Researcher: A glutamate stands on a helix of our target, a PqqD family protein from Paenibacillus thalictri, beside hydrophobic side chains and a strand edge. The binder is a nanobody, numbered sequentially along its chain.

Target: MGEYCMNKLYRQTKDVEGIEVGGEWIIMHVKNRTLTKLNGAGGTIWSLLHTQKSVSELTVELSKQLNYRHIIDETDVQTVLGELLQIGIIESFFEKQVNSY

Starting nanobody: QVQLQESGGGLVQAGGSLRLSCAASGSTLEIIRMGWYRQAPGKQRELLASITRLGIEIYADSVKDRFTISRDNAKNTVYLQINSLKPEDTAVYYCNSGSSDPDGDTYTYWGQGTQVTVSS

How do they meet?

Modeller: All structures and binding effects here are computed, not measured. The nanobody's CDR2 dominates: T52 hydrogen-bonds to that glutamate, target E83, while L54, I56 and I58 cover a patch spanning target L38, T79, V80 and I87. Binder E57, Y59 and framework D61 pair with the target's backbone at K37, L35 and R33, respectively.

Researcher: The first round is T52L. What's its predicted effect on binding?

Modeller: Neutral. Leucine cannot keep threonine's hydrogen bond to target E83, and rests against T79, V80 and E83 in a different pose. The new packing may offset the lost bond. The starting design remains the current lead.

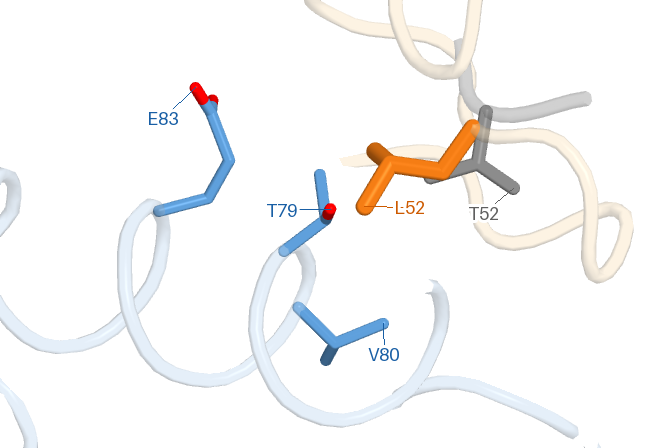
T52L near target T79, V80 and E83, with the old binder laid onto the new pose, the old side chain gray, the new orange and target residues blue. Each close-up shows one of several predicted models, with close polar atoms joined by dashes; only those that persist from model to model count as bonds in the text.

Researcher: Does the R53L variant lose predicted affinity?

Modeller: Yes, a great deal. This CDR2 arginine only grazes target E83, yet the leucine variant has no reliable placement. Positive charge near the glutamate may help, though so faint a contact explains little.

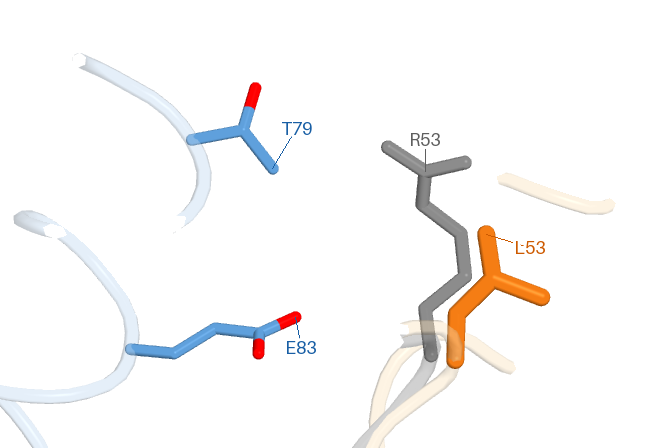
R53L laid onto the earlier pose, near target T79 and E83.

Researcher: With G55D+I58K+G98R, is the binder predicted to become less sticky?

Modeller: Yes, much less. Neither glycine, in CDR2 or CDR3, has a steady contact, while I58 lies against target I87. With charges at all three positions, no convincing complex emerges, and no single mutation can be blamed.

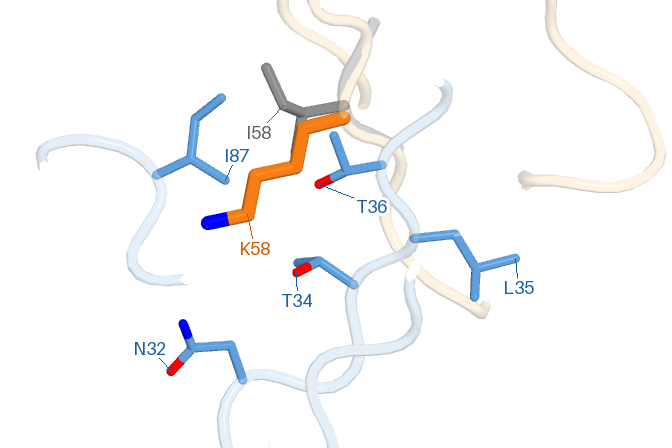
I58K laid onto the earlier pose, near target T34, T36 and I87.

Researcher: Does I58L alone weaken or strengthen modelled binding?

Modeller: Weakens it greatly. Leucine is as hydrophobic as isoleucine but branches farther out, and the pose becomes uncertain. Hydrophobicity alone seems insufficient beside target I87.

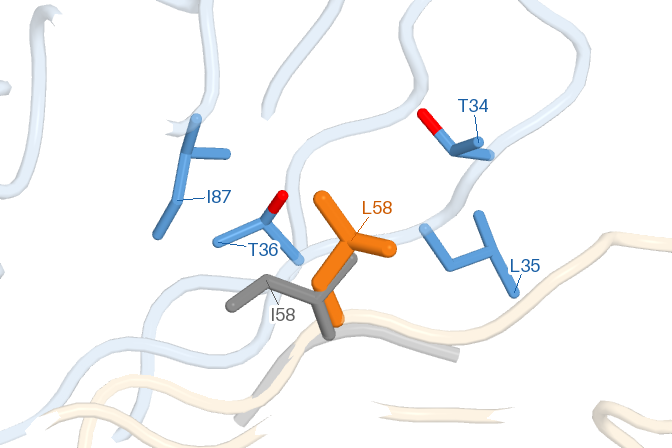
I58L near target T34, T36 and I87.

Researcher: What's the computed effect of I56R?

Modeller: Strongly negative. I56 nestles against target L38 and I87, and arginine yields no dependable pose. A long, charged side chain probably suits that greasy spot poorly.

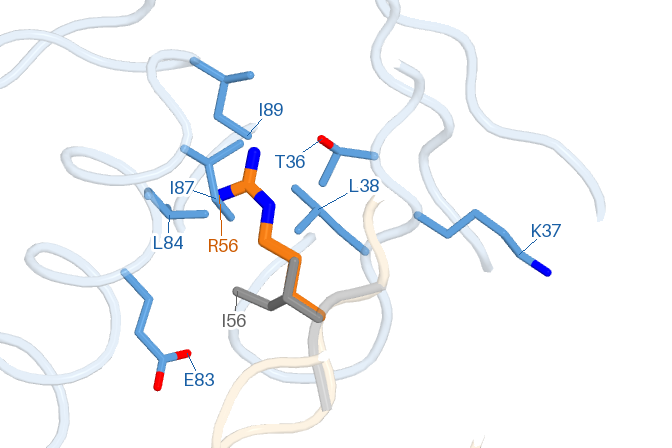
I56R laid onto the earlier pose, near target L38, L84 and I87.

Researcher: Does L54W cost predicted affinity?

Modeller: Yes, heavily. L54 fits against T79, V80 and E83 on the target helix. Tryptophan leaves the placement unresolved, perhaps because its rings need too much room.

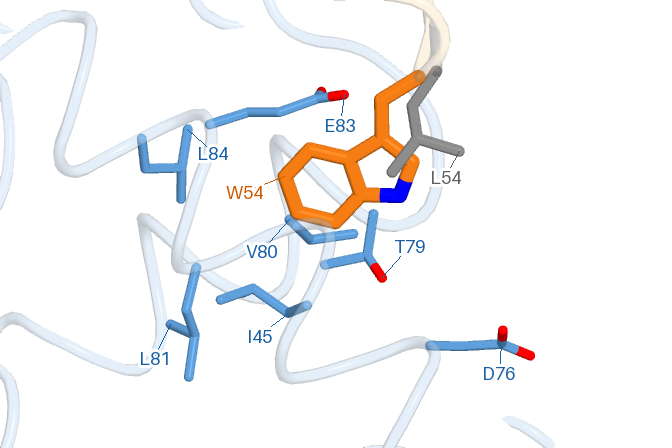
L54W laid onto the earlier pose, near target T79, V80 and E83.

Researcher: Is the binder expected to be less sticky with R33T in its CDR1?

Modeller: No, far stickier, and this becomes the current lead. Arginine and threonine both merely brush target Q86, and binder D61 loses its salt bridge to the target's own R33. The contacts don't explain the gain.

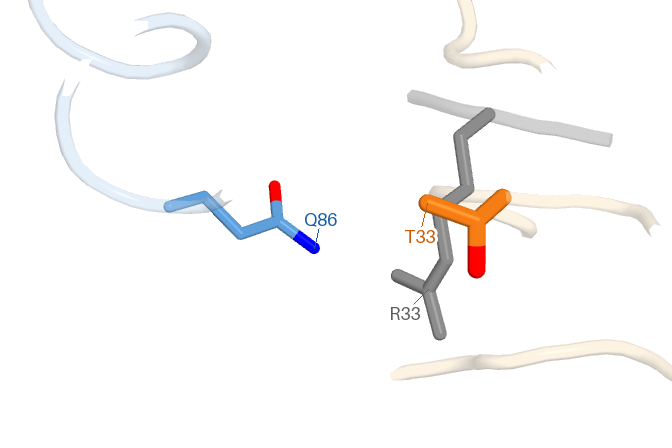
The binder's R33T near target Q86.

Researcher: On that background, does E57F weaken or strengthen predicted binding?

Modeller: Weakens it sharply. E57 meets target K37 through both a backbone hydrogen bond and a salt bridge. Phenylalanine gives no trustworthy pose, plausibly because it replaces the complementary charge with a bulky ring.

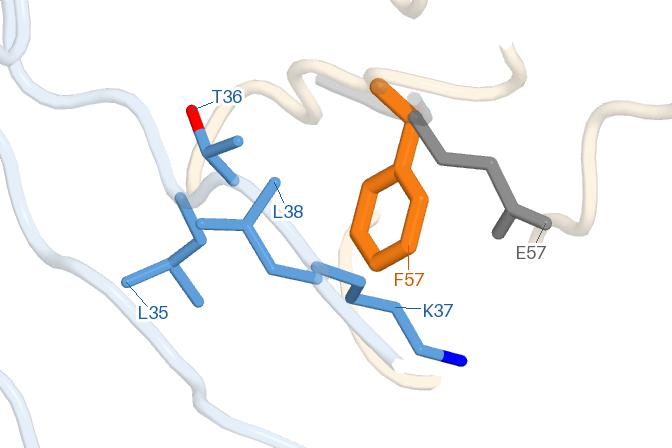
E57F laid onto the earlier pose, near target K37 and L38.

Researcher: What does L54E+I56V+Y59W do to modelled binding?

Modeller: The effect is very negative. In the current lead, L54 sits on the target helix, I56 touches L38 and I87, and Y59 pairs with L35 while leaning on K37. The variant finds no clear placement. An acid near target E83 could be repelled, but these mutations aren't separated.

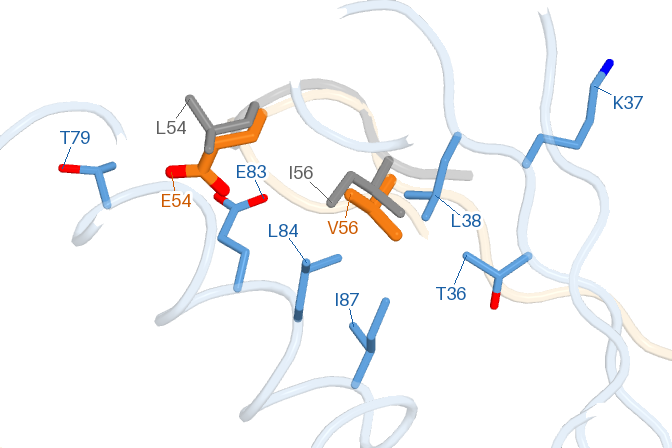
L54E+I56V laid onto the earlier pose, near target L38, T79, E83 and I87.

Researcher: Does the T52H variant lose computed affinity?

Modeller: Yes, by a wide margin. T52 bonds to target E83 and now also touches I87. Histidine can hydrogen-bond too, but produces no settled pose. This arrangement may lack space for larger residues, which would also fit leucine's shifted pose.

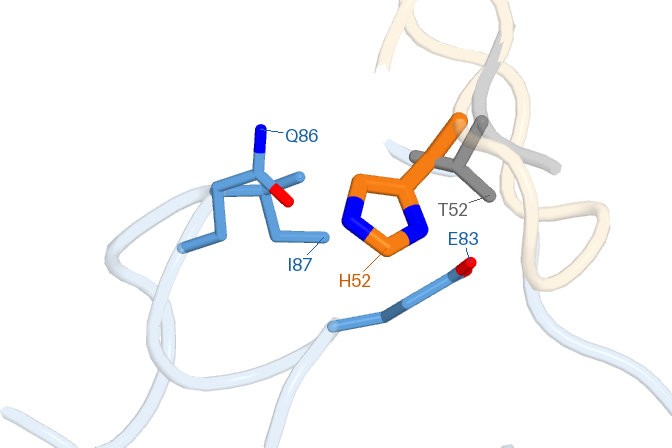
T52H laid onto the earlier pose, near target E83, Q86 and I87.

Researcher: Does T52R+R53K+E57Y make the binder less sticky in the prediction?

Modeller: Yes, far less, with no reliable complex. R53K keeps the charge near target E83, but the other mutations remove threonine's bond to E83 and glutamate's salt bridge to K37. Either loss might matter, and lysine's own effect is unknown.

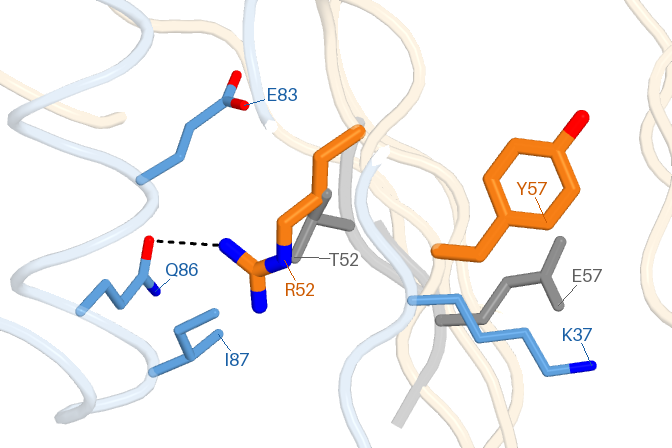
T52R+E57Y near target K37, E83 and I87.

Researcher: Does L54M weaken or strengthen expected binding?

Modeller: Weakens it. Methionine retains the backbone hydrogen bond to target E83 and the packing on T79 and E83, but loses V80. Leucine's compact, branched shape probably fits this surface better than a flexible chain.

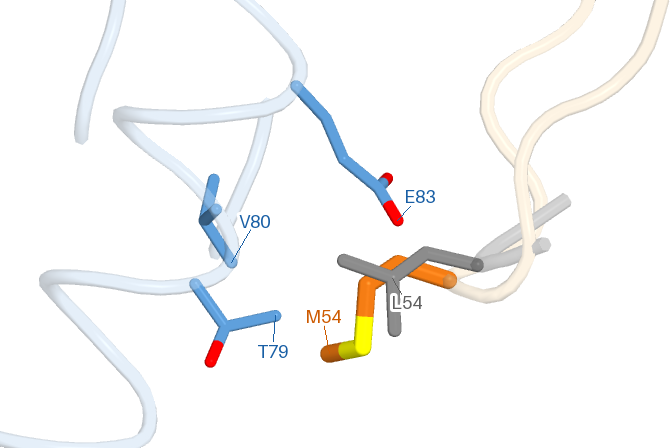
L54M near target T79, V80 and E83.

Researcher: What's the predicted effect of I58Q?

Modeller: Positive. In the current lead, isoleucine packs against target T34, T36 and I87. Glutamine keeps the T34 and I87 packing and adds hydrogen bonds to T36 and the backbone of I87. Its amide seems to satisfy polar groups that neither isoleucine nor leucine can.

Elsewhere, binder I32 settles against target E83 and Q86, and binder T33 against Q86, while L54 leaves T79. The current lead now carries R33T+I58Q.

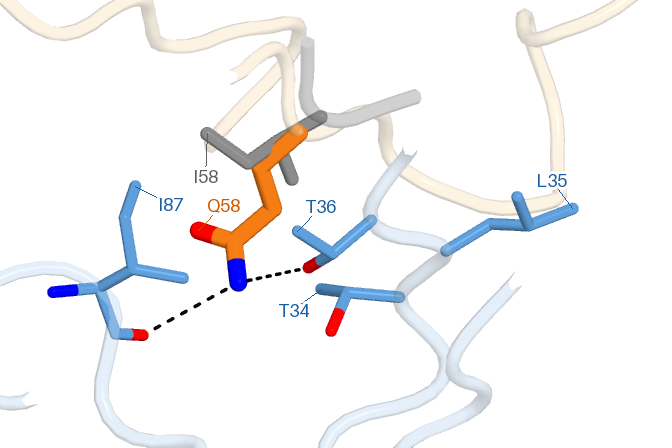
I58Q near target T34, T36 and I87.

Researcher: Does T33R+R53K+Y59N lose modelled affinity?

Modeller: No, it gains affinity and becomes the current lead. The binder's restored R33 hydrogen-bonds to the backbone of target Q86 and packs on Q86 and I87, where threonine packs on Q86 alone. K53 and N59 preserve their predecessors' backbone bonds to target E83 and L35.

Binder L47 gains contact with target T34, S99 bonds to Q86, and Q58 switches its bond from T36 to T34. Meanwhile, L54 loses V80 and E57 loses its backbone pairing with K37. No mutation earns individual credit, but the earlier gain from removing arginine suggests that position 33 depends on its surroundings.

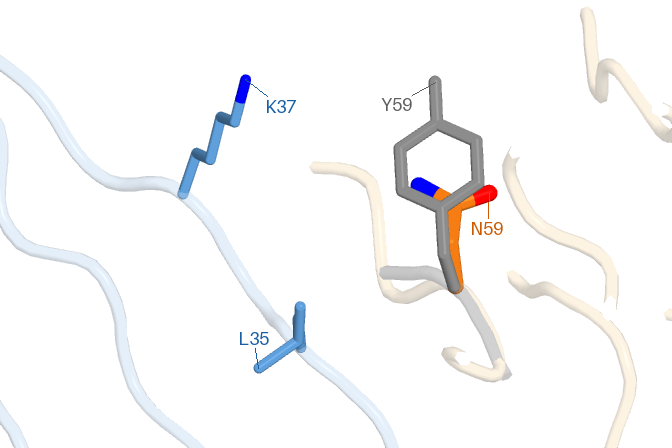
Y59N near target L35 and K37.

Researcher: With S50A, is the binder predicted to become less sticky?

Modeller: No, about equally sticky. At this CDR2 position, serine and alanine both just skim target I87, so the hydroxyl appears dispensable. The current lead keeps serine.

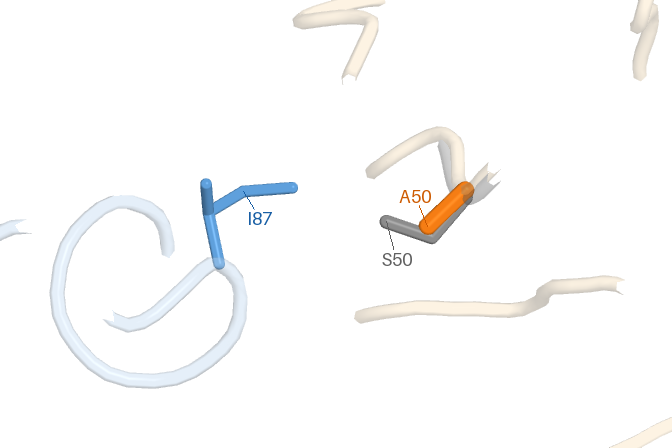
S50A near target I87.

Researcher: Does N59Q weaken or strengthen computed binding?

Modeller: Neither; it's roughly steady. Both residues pair with target L35 through the backbone, which probably makes the extra length unimportant. Binder I56 picks up contact with target I87 without a clear benefit, so asparagine stays.

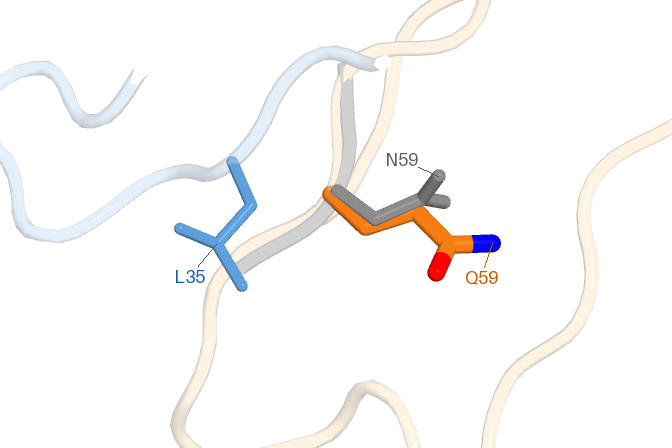
N59Q near target L35.

Researcher: Which design comes out best overall?

Modeller: The one carrying R53K+I58Q+Y59N, with binder position 33 back at arginine. Its modelled interface is confident, and its predicted binding is far better than the starting design's.

Final nanobody: QVQLQESGGGLVQAGGSLRLSCAASGSTLEIIRMGWYRQAPGKQRELLASITKLGIEQNADSVKDRFTISRDNAKNTVYLQINSLKPEDTAVYYCNSGSSDPDGDTYTYWGQGTQVTVSS

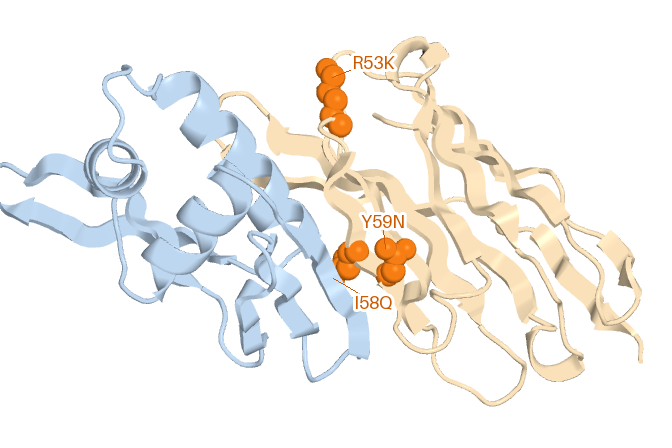
The whole final complex, with the target pale blue, the binder pale orange and side chains that differ from the start as orange spheres.

Researcher: So what does this target want from a binder?

Modeller: The predictions favor a CDR2 that bridges helix and strand. Around target E83, they favor a small hydrogen-bonding threonine at binder position 52, probably a basic residue at 53, and leucine at 54. Isoleucine at 56 covers target L38, and glutamine at 58 combines packing with hydrogen bonds between target T34 and I87.

Binder positions 59 and 61 hold the strand edge through backbone bonds to target L35 and R33, with either asparagine or glutamine serving at 59. Binder I32, R33 and S99 gather around target Q86, though arginine's value seems to depend on context.

The predictions argue against rings at binder positions 52, 54 and 57, arginine at 56, methionine at 54, and leucine at 53 or 58. At this site, even a swap between similar hydrophobic residues can cost predicted affinity.